Shaping a Minibinder Against RimM

The surface covered by the binder is a stretch of strands and neighboring loops, with a short piece of helix, on the ribosome maturation factor RimM from Myxococcota. The binder is a helical protein of 84 residues.

The target sequence is MPGRSAAIAVAEVSAPHGVRGQLRFHLYDPASRALRRGLRVELRPPNSPEGHARSDMSFERFVILAVEPVPGKASVRVQLDGVTDRDHAERLRGREVWVARADLPALAEDEFYLTDAIGLPVERALADGRTQALGVVAGVTSNGVQDLLEVEWTRPDGRRDTWLLPALPQFIADLDGERLRVELPLGLLPDALEQGGEAS

The starting binder sequence is RNFMNLDGEQFALILSLLFGPEPKKLIEETKDKYEKILKNAKSEKEAKKEIVKLLKEFNKKTGKMTGRAFNIFLRQFGFEEFLR

Structure prediction before any mutation:
């Protein structure tokens, strides 16, 4: 798989939990079973301008001691070795949770990790056989129920912008390590991209 | 023409796809208000203003999107002049 790193982000630290150093992780894939007792994780600073101004913002490695799902949410409560008070947990807020790919569970044939899409061009097939570029995946976010891909594109006036792509199986036609092909309902795209697909 | 050419059913579908299918009742109520705004507005600018107010109330009630994600959502649908 060209372009894939040896580790992948599977969650972000959304909040401390309680006073004994537990954390709430928001899972990028709500169905994931990757986070489990004994798993080694690396908590990395986010791509934040304010993050690089602090010299103590370094990668930190932990072992998961416990994971407890939060019913009905894409969140889990996690206890990390060595994180035993709320002040330490608070310093970890906003970090991305990275796992070595070798430590991930095997995927079913039709499954993929959403963060593998980051950096890939997004395109759709048009009825006349042409392919329309829709931008490049820049990140993953969530609405608490569904994962959304953040797709960066350039507006006709030259400004960079983003649109949100629900990461639902029916919209993802193909993901092959080089591009993300999609099939979208009417009205989801920014107007300029929707109209660009009609010019044939 | 008007970027608000979505009918009420398509509007509700987009909400359910981006904010999740729950809460179904609130989505239906929001759809009904959207349709009323389109029918009654005196101008495109008035309609946009009212629709953005409606969407802000919807996001506040659901709490589904962060401020950053919600701003992306507003720009995606042509409401960038109303960003906070």
């Amino acid at each position: 798989m060209p372009g894939r790193s040896a580790a992948i982000a599977v969650a972000e630290v959304s909040a401390p939990h309680g006073v004994r150093g537990q954390l709430r992780f928001h899972l990028y894939d709500p169905a994931s079973r990757a986070l489990r007792r004994g798993l080694r994780v690396e908590l990395r600073p986010p791509n934040s301008p304010e993050g690089h101004a602090r010299s103590d913002m370094s990668f930190e490695r932990f072992v998961i001691l416990a994971v407890e799902p939060v019913p009905g949410k894409a969140s889990v409560r996690v206890q990390l070795d060595g994180v035993t008070d709320r002040d330490h947990a608070e310093r970890l807020r906003g970090r991305e949770v990275w796992v070595a790919r070798a430590d991930l569970p095997a995927l079913a044939e039709d499954e993929f990790y959403l963060t593998d899409a980051i950096g890939l061009p997004v395109e759709r097939a048009l009825a006349d056989g042409r392919t329309q570029a829709l931008g490049v995946v820049a990140g993953v976010t969530s609405n608490g129920v569904q994962d959304l891909l953040e797709v960066e594109w350039t507006r006709p006036d030259g400004r960079r912008d983003t649109w949100l792509l629900p990461a639902l199986p029916q919209f993802i036609a193909d993901l092959d390590g080089e591009r993300l092909r999609v099939e979208l309902p009417l009205g989801l795209l920014p107007d300029a991209l929707e109209q660009g697909g009609e010019a044939s | 023409r008007n970027f608000m050419n979505l009918d009420g059913e398509q509007f509700a579908l987009i909400l359910s796809l981006l904010f999740g299918p729950e809460p179904k009742k609130l989505i239906e109520e929001t759809k009904d208000k959207y349709e009323k705004i389109l029918k009654n507005a005196k101008s495109e600018k008035e309609a946009k203003k009212e629709i953005v107010k409606l969407l802000k109330e919807f996001n506040k009630k659901t709490g589904k999107m962060t401020g950053r994600a919600f701003n992306i959502f507003l720009r995606q649908f042509g409401f960038e002049e109303f960003l906070r």

All structures here are computed, and so is every verdict on whether a change strengthens, weakens or preserves binding; none is measured.

At the start, Ile14, Leu17 and Leu18 on the binder's first helix lie against a nonpolar patch that includes the target's Leu164, Pro166, Phe171 and Leu188. The fourth helix supplies Arg68, Ile72, Arg75, Gln76 and Phe77. Each candidate is made from, and compared with, the parent sequence, meaning the best design so far.

The first candidate carries E80M and is predicted to associate with the target less readily than the parent sequence. Glu80, in a binder loop, forms a salt bridge with the target's Arg155. Methionine only grazes Arg155 and Asp161, so the likely cost is a charge pair lost with little packing in return. Glu80 stays.

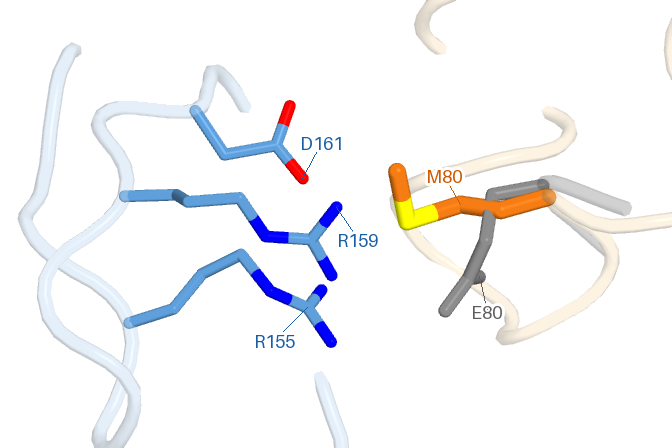
E80M beside the target's Arg155, Arg159 and Asp161, with the old side chain in gray, the new one in orange and target residues in blue. Dashes in these pictures mark polar contacts in a single prediction; the description keeps to bonds found in a majority of the models.

With M65F and R68E, the modelled interface is less stable. In the loop before the fourth helix, Phe65 extends methionine's contact with the target's Leu164 to Asn143 and Leu148. Glu68, however, gives up arginine's salt bridge to the target's Glu150. Placing an acid near an acid may outweigh the added packing, although the two replacements are not tested apart. Neither is kept.

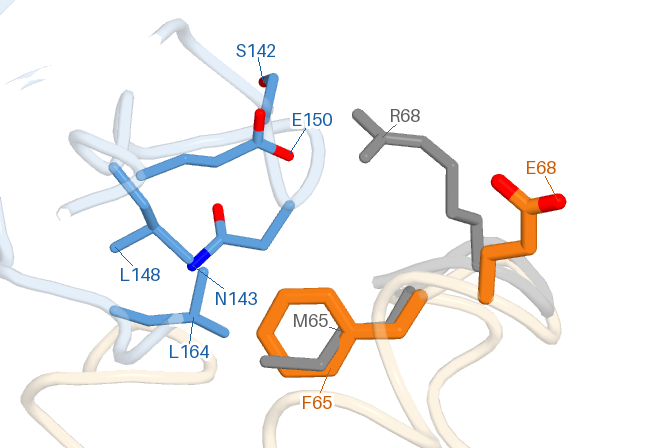
M65F and R68E with the target's Asn143, Leu148, Glu150 and Leu164.

Following K45R and K64R, the complex shows improved predicted binding. Position 45, on the third helix, has no lasting contact with the target as either residue. In the binder loop, Lys64 rests against the target's Asn143, while Arg64 also reaches Val145. Arginine's broad, flat end group plausibly covers more of this target loop, but a contribution from position 45 cannot be excluded. Both replacements enter the parent sequence.

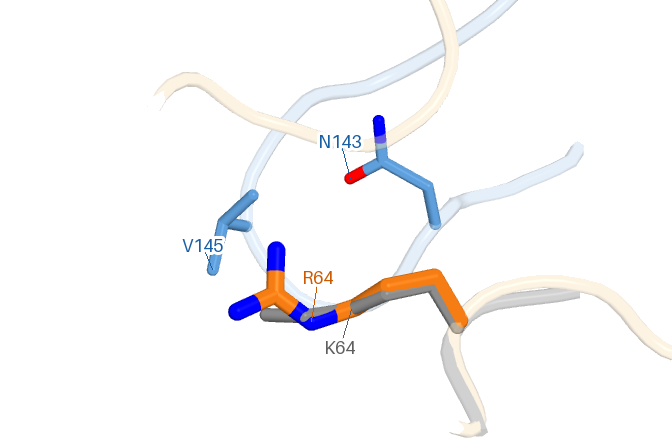
K64R beside the target's Asn143 and Val145.

Together, Q10K, R64N, R68A and F77Y strongly disfavor binding in the model. On the first helix, Lys10 loses glutamine's hydrogen bond to the backbone of the target's Leu186. Asn64 gains a backbone hydrogen bond to the target's Gly144 but leaves Val145, and Ala68 cannot pair with Glu150. Tyr77 trades packing on the target's Leu188 for a hydrogen bond to the Gly187 backbone. The new bonds apparently do not repay the losses, and the set is dropped.

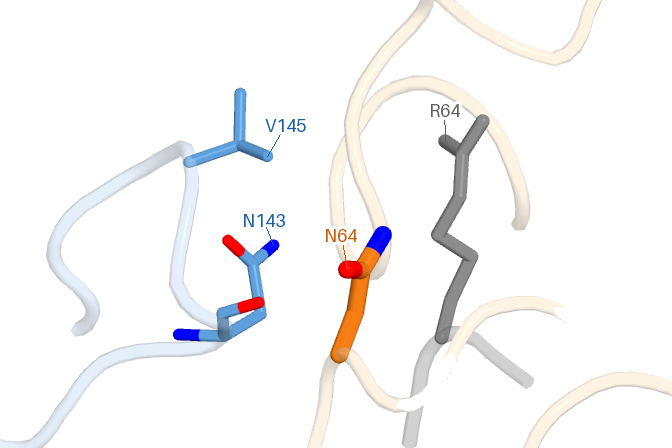
R64N beside the target's Asn143 and Val145.

The computed effect of F19Y, F73M, Q76H and F77L on binding is highly detrimental. Binder positions 19 and 73 are marginal to the interface before and after. His76 preserves glutamine's hydrogen bonds to the backbone of the target's Leu164 and Leu188. Leu77, though, loses hold of Leu188, and the binder's Leu18 slips off both of these leucines. Looser nonpolar packing is a possible cause, with no single replacement to blame. The parent sequence stands.

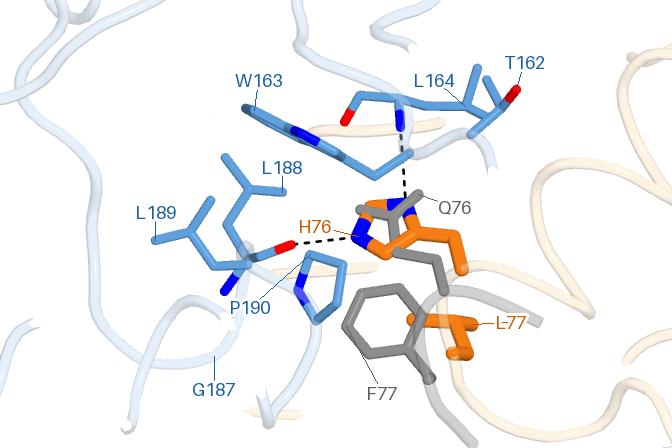
Q76H and F77L with the target's Trp163, Leu164, Leu188 and Pro190.

Introduced into the parent sequence, F19L and E80R produce a predicted loss in binding. Position 19, on the first helix, remains peripheral. Arg80 finds a salt bridge with the target's Asp161, but brings positive charge close to Arg155 and Arg159. Read alongside E80M, this suggests that the site prefers an acid. The pair is discarded.

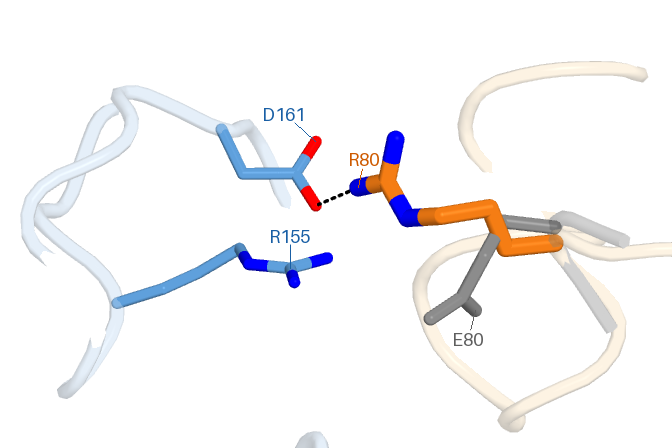
E80R beside the target's Arg155 and Asp161.

The L18M candidate is expected to associate about as readily as the parent sequence. Methionine keeps the backbone hydrogen bond to the target's Asn143 and the packing on Leu164 and Pro166, though it loses Leu188. One nonpolar side chain of similar size seems able to stand in for the other. Leu18 is retained.

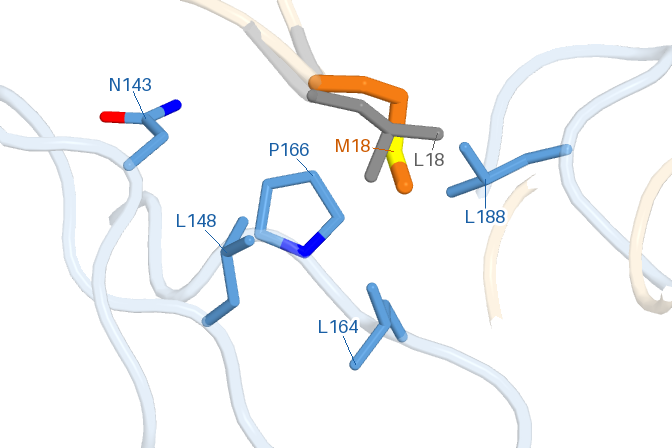
L18M among the target's Asn143, Leu164, Pro166 and Leu188.

After N2S, L13K, S16T and R64A, the interface is predicted to be much less stable. Near the binder's amino terminus, Ser2 swaps packing on the target's Asp191 for a backbone hydrogen bond. On the first helix, Lys13 loses a faint contact with the target's Pro185, and Thr16, like serine, just brushes Gln146. The clearest change is that Ala64 is too short to cover the target's Asn143 and Val145, which may account for part of the decline. None is carried forward.

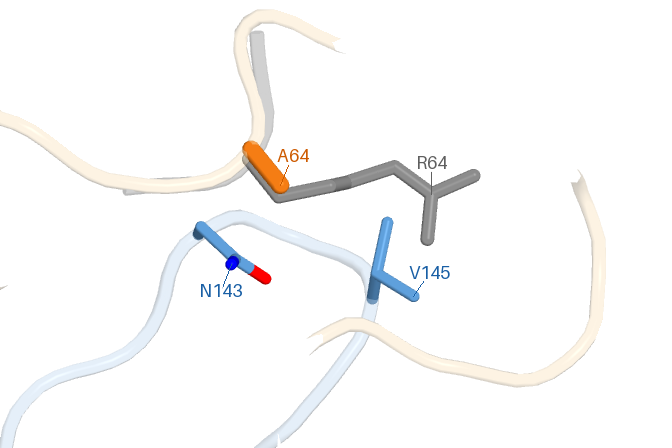
R64A beside the target's Asn143 and Val145.

Following M65I and Q76W, the complex shows severely impaired predicted binding. The model cannot place this binder with confidence, so its new contacts are unknown. In the parent sequence, Met65 touches the target's Leu164, while Gln76 lies against Trp163 and Pro190 and bonds to the target backbone. Tryptophan may be too bulky for that space, but Ile65 could also contribute. Both are set aside.

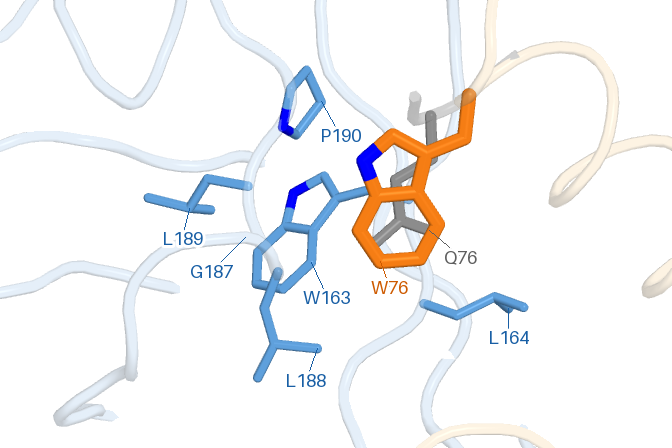
Q76W with the target's Trp163, Leu164, Leu188 and Pro190.

A69L, on the fourth helix, favors binding in the model. Alanine hardly reaches the target's Leu164, whereas leucine packs against both Leu164 and Thr141. The binder's Ile72 loses contact with the target's Trp163, yet the balance is positive, probably because leucine fills space over the strands. This lone replacement earns the credit and joins the parent sequence.

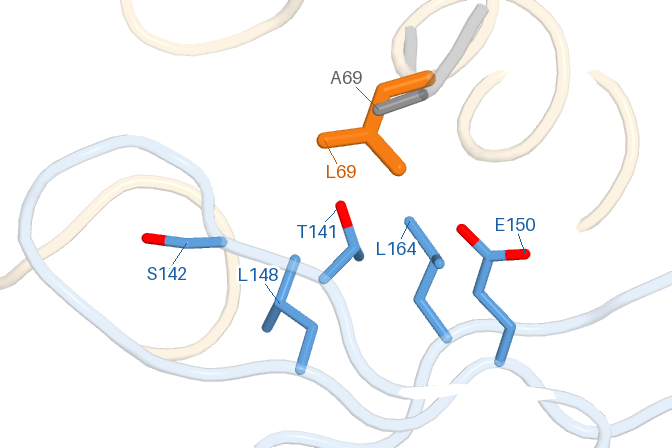
A69L with the target's Thr141, Leu148 and Leu164.

The predicted effect of N2F, I14A, R64K and R75G is strongly detrimental. Position 2 stays marginal, and Lys64 here holds both target contacts that arginine makes. Ala14, however, loses isoleucine's packing on the target's Leu188, and Gly75 removes the salt bridge to Asp161. Glycine may also destabilize the fourth helix. These two truncations are the likeliest causes, and the parent sequence is unchanged.

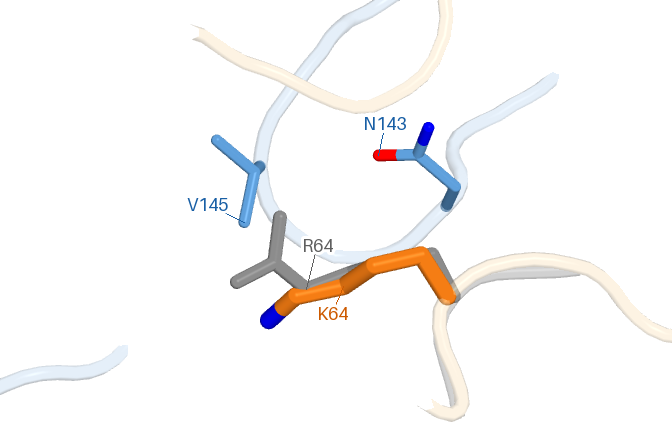
R64K beside the target's Asn143 and Val145.

Introduced together, L13I and F77N produce a large loss in computed binding. Ile13 gives up only a faint contact with the target's Pro185. Asn77 abandons phenylalanine's packing on the target's Leu188 and merely skims Gly187. A small polar group probably suits this nonpolar spot poorly, and neither replacement is kept.

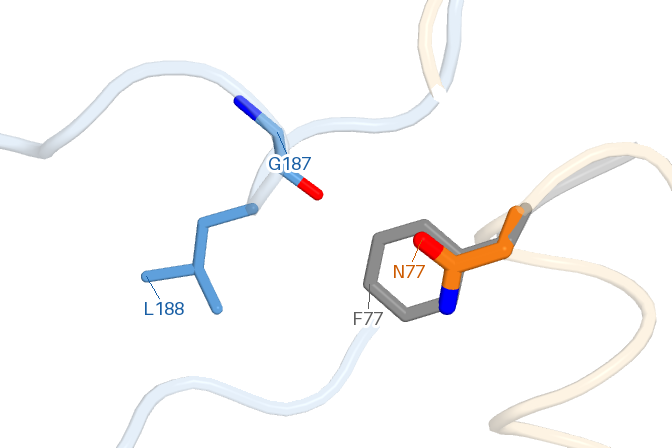
F77N beside the target's Gly187 and Leu188.

L18M is now tried in the parent sequence containing Leu69, and this candidate is predicted to associate about as readily as its parent. Methionine reproduces all of leucine's contacts with the target, including Leu188 this time. The two again look interchangeable, and Leu18 remains.

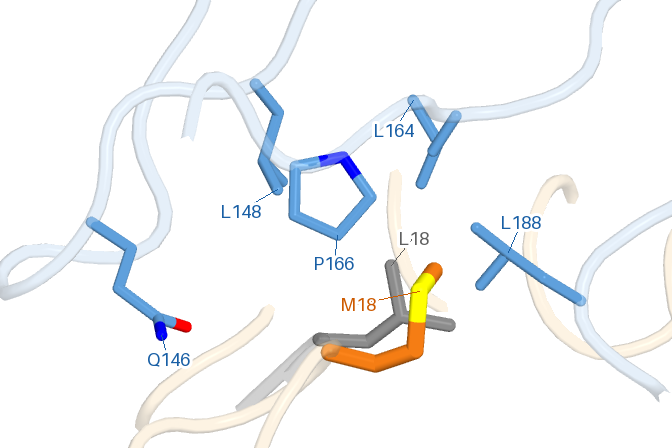
L18M among the target's Gln146, Leu164, Pro166 and Leu188.

With N2I, L17Y, L18M and F77M, the modelled interface is more stable. Where Leu17 packs only on the target's Phe171, Tyr17 spans Leu168, Phe171 and Pro185. Met18 keeps leucine's contacts, and Ile2 makes no lasting ones. Met77 leaves the target's Leu188, and the binder's Gln10 loses its hydrogen bond to Leu186, so neither contact is indispensable. The wider reach of the tyrosine ring is the most plausible source of the gain, though it is not isolated. All four pass into the parent sequence.

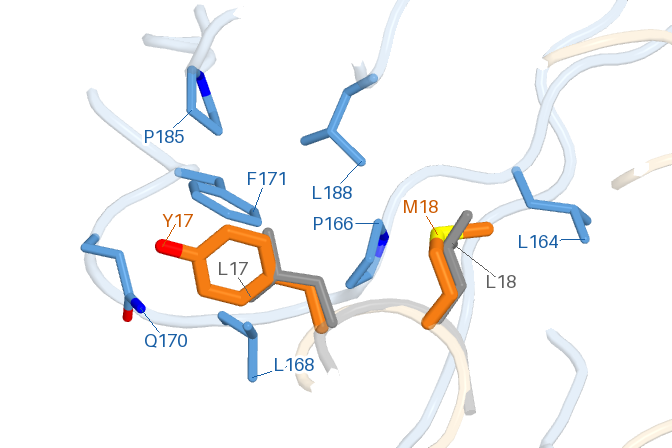
L18M and L17Y with the target's Leu164, Pro166, Leu168, Phe171, Pro185 and Leu188.

Following R64A, M65G, I72K and R75N, the complex shows greatly impaired predicted binding. Ala64 again uncovers the target's Val145, and Gly65 loses a light touch on Leu164. Lys72 still lies on Leu164 but replaces packing on the target's Thr162 with a hydrogen bond, while Asn75 reduces the Asp161 salt bridge to a hydrogen bond. Two binder backbone bonds to the target's Gln146 also disappear. The losses probably add up, and the candidate is dropped.

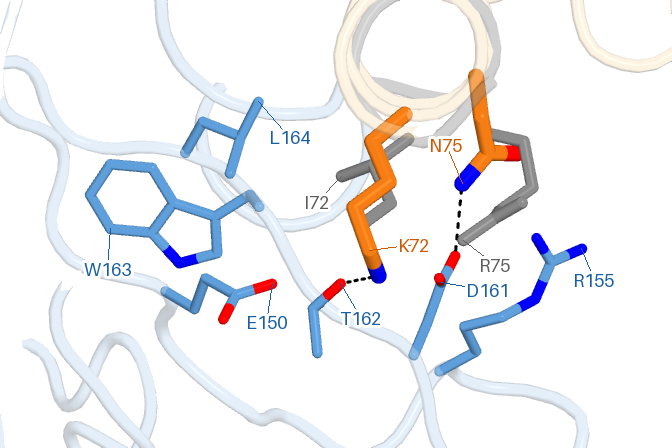
I72K and R75N with the target's Asp161, Thr162, Trp163 and Leu164.

The best design therefore carries N2I, L17Y, L18M, K45R, K64R, A69L and F77M. It is predicted to bind far better than the starting binder, with a confidently modelled interface.

Its sequence is RIFMNLDGEQFALILSYMFGPEPKKLIEETKDKYEKILKNAKSEREAKKEIVKLLKEFNKKTGRMTGRLFNIFLRQMGFEEFLR

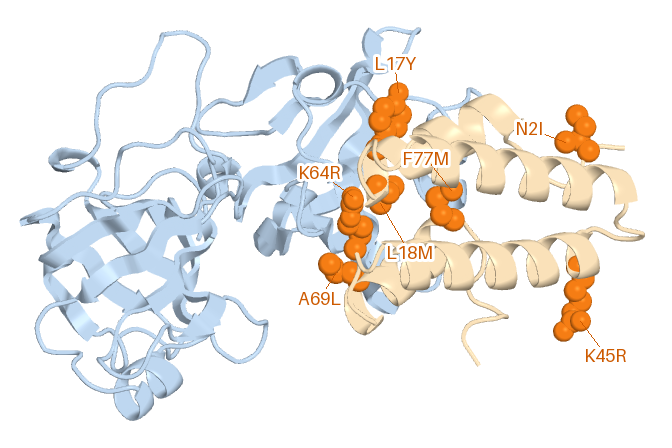
The whole final complex, with the target in pale blue, the binder in pale orange and side chains that differ from the start as orange spheres.

For this target, the predictions favor a well-filled nonpolar center around its Leu164 and Leu188. On the binder, that means isoleucine at 14 and 72, leucine or methionine at 18, and leucine at 69, the only gain traced to one replacement. Tyrosine at 17 appears to extend the patch toward the target's Leu168 and Pro185. Gln76 bonds to the target backbone, and a long side chain at 64 covers the target's Asn143 and Val145. Position 77 is less settled: phenylalanine and methionine occur in favored designs, while tyrosine, leucine and asparagine occur only in poor ones, always with other replacements.

Around this center, the predictions favor matched charges, with the binder's Arg68, Arg75 and Glu80 facing the target's Glu150, Asp161 and Arg155, respectively. They argue against removing or reversing those charges, cutting contact residues down to alanine or glycine, and, more tentatively, placing a bulky ring at 76.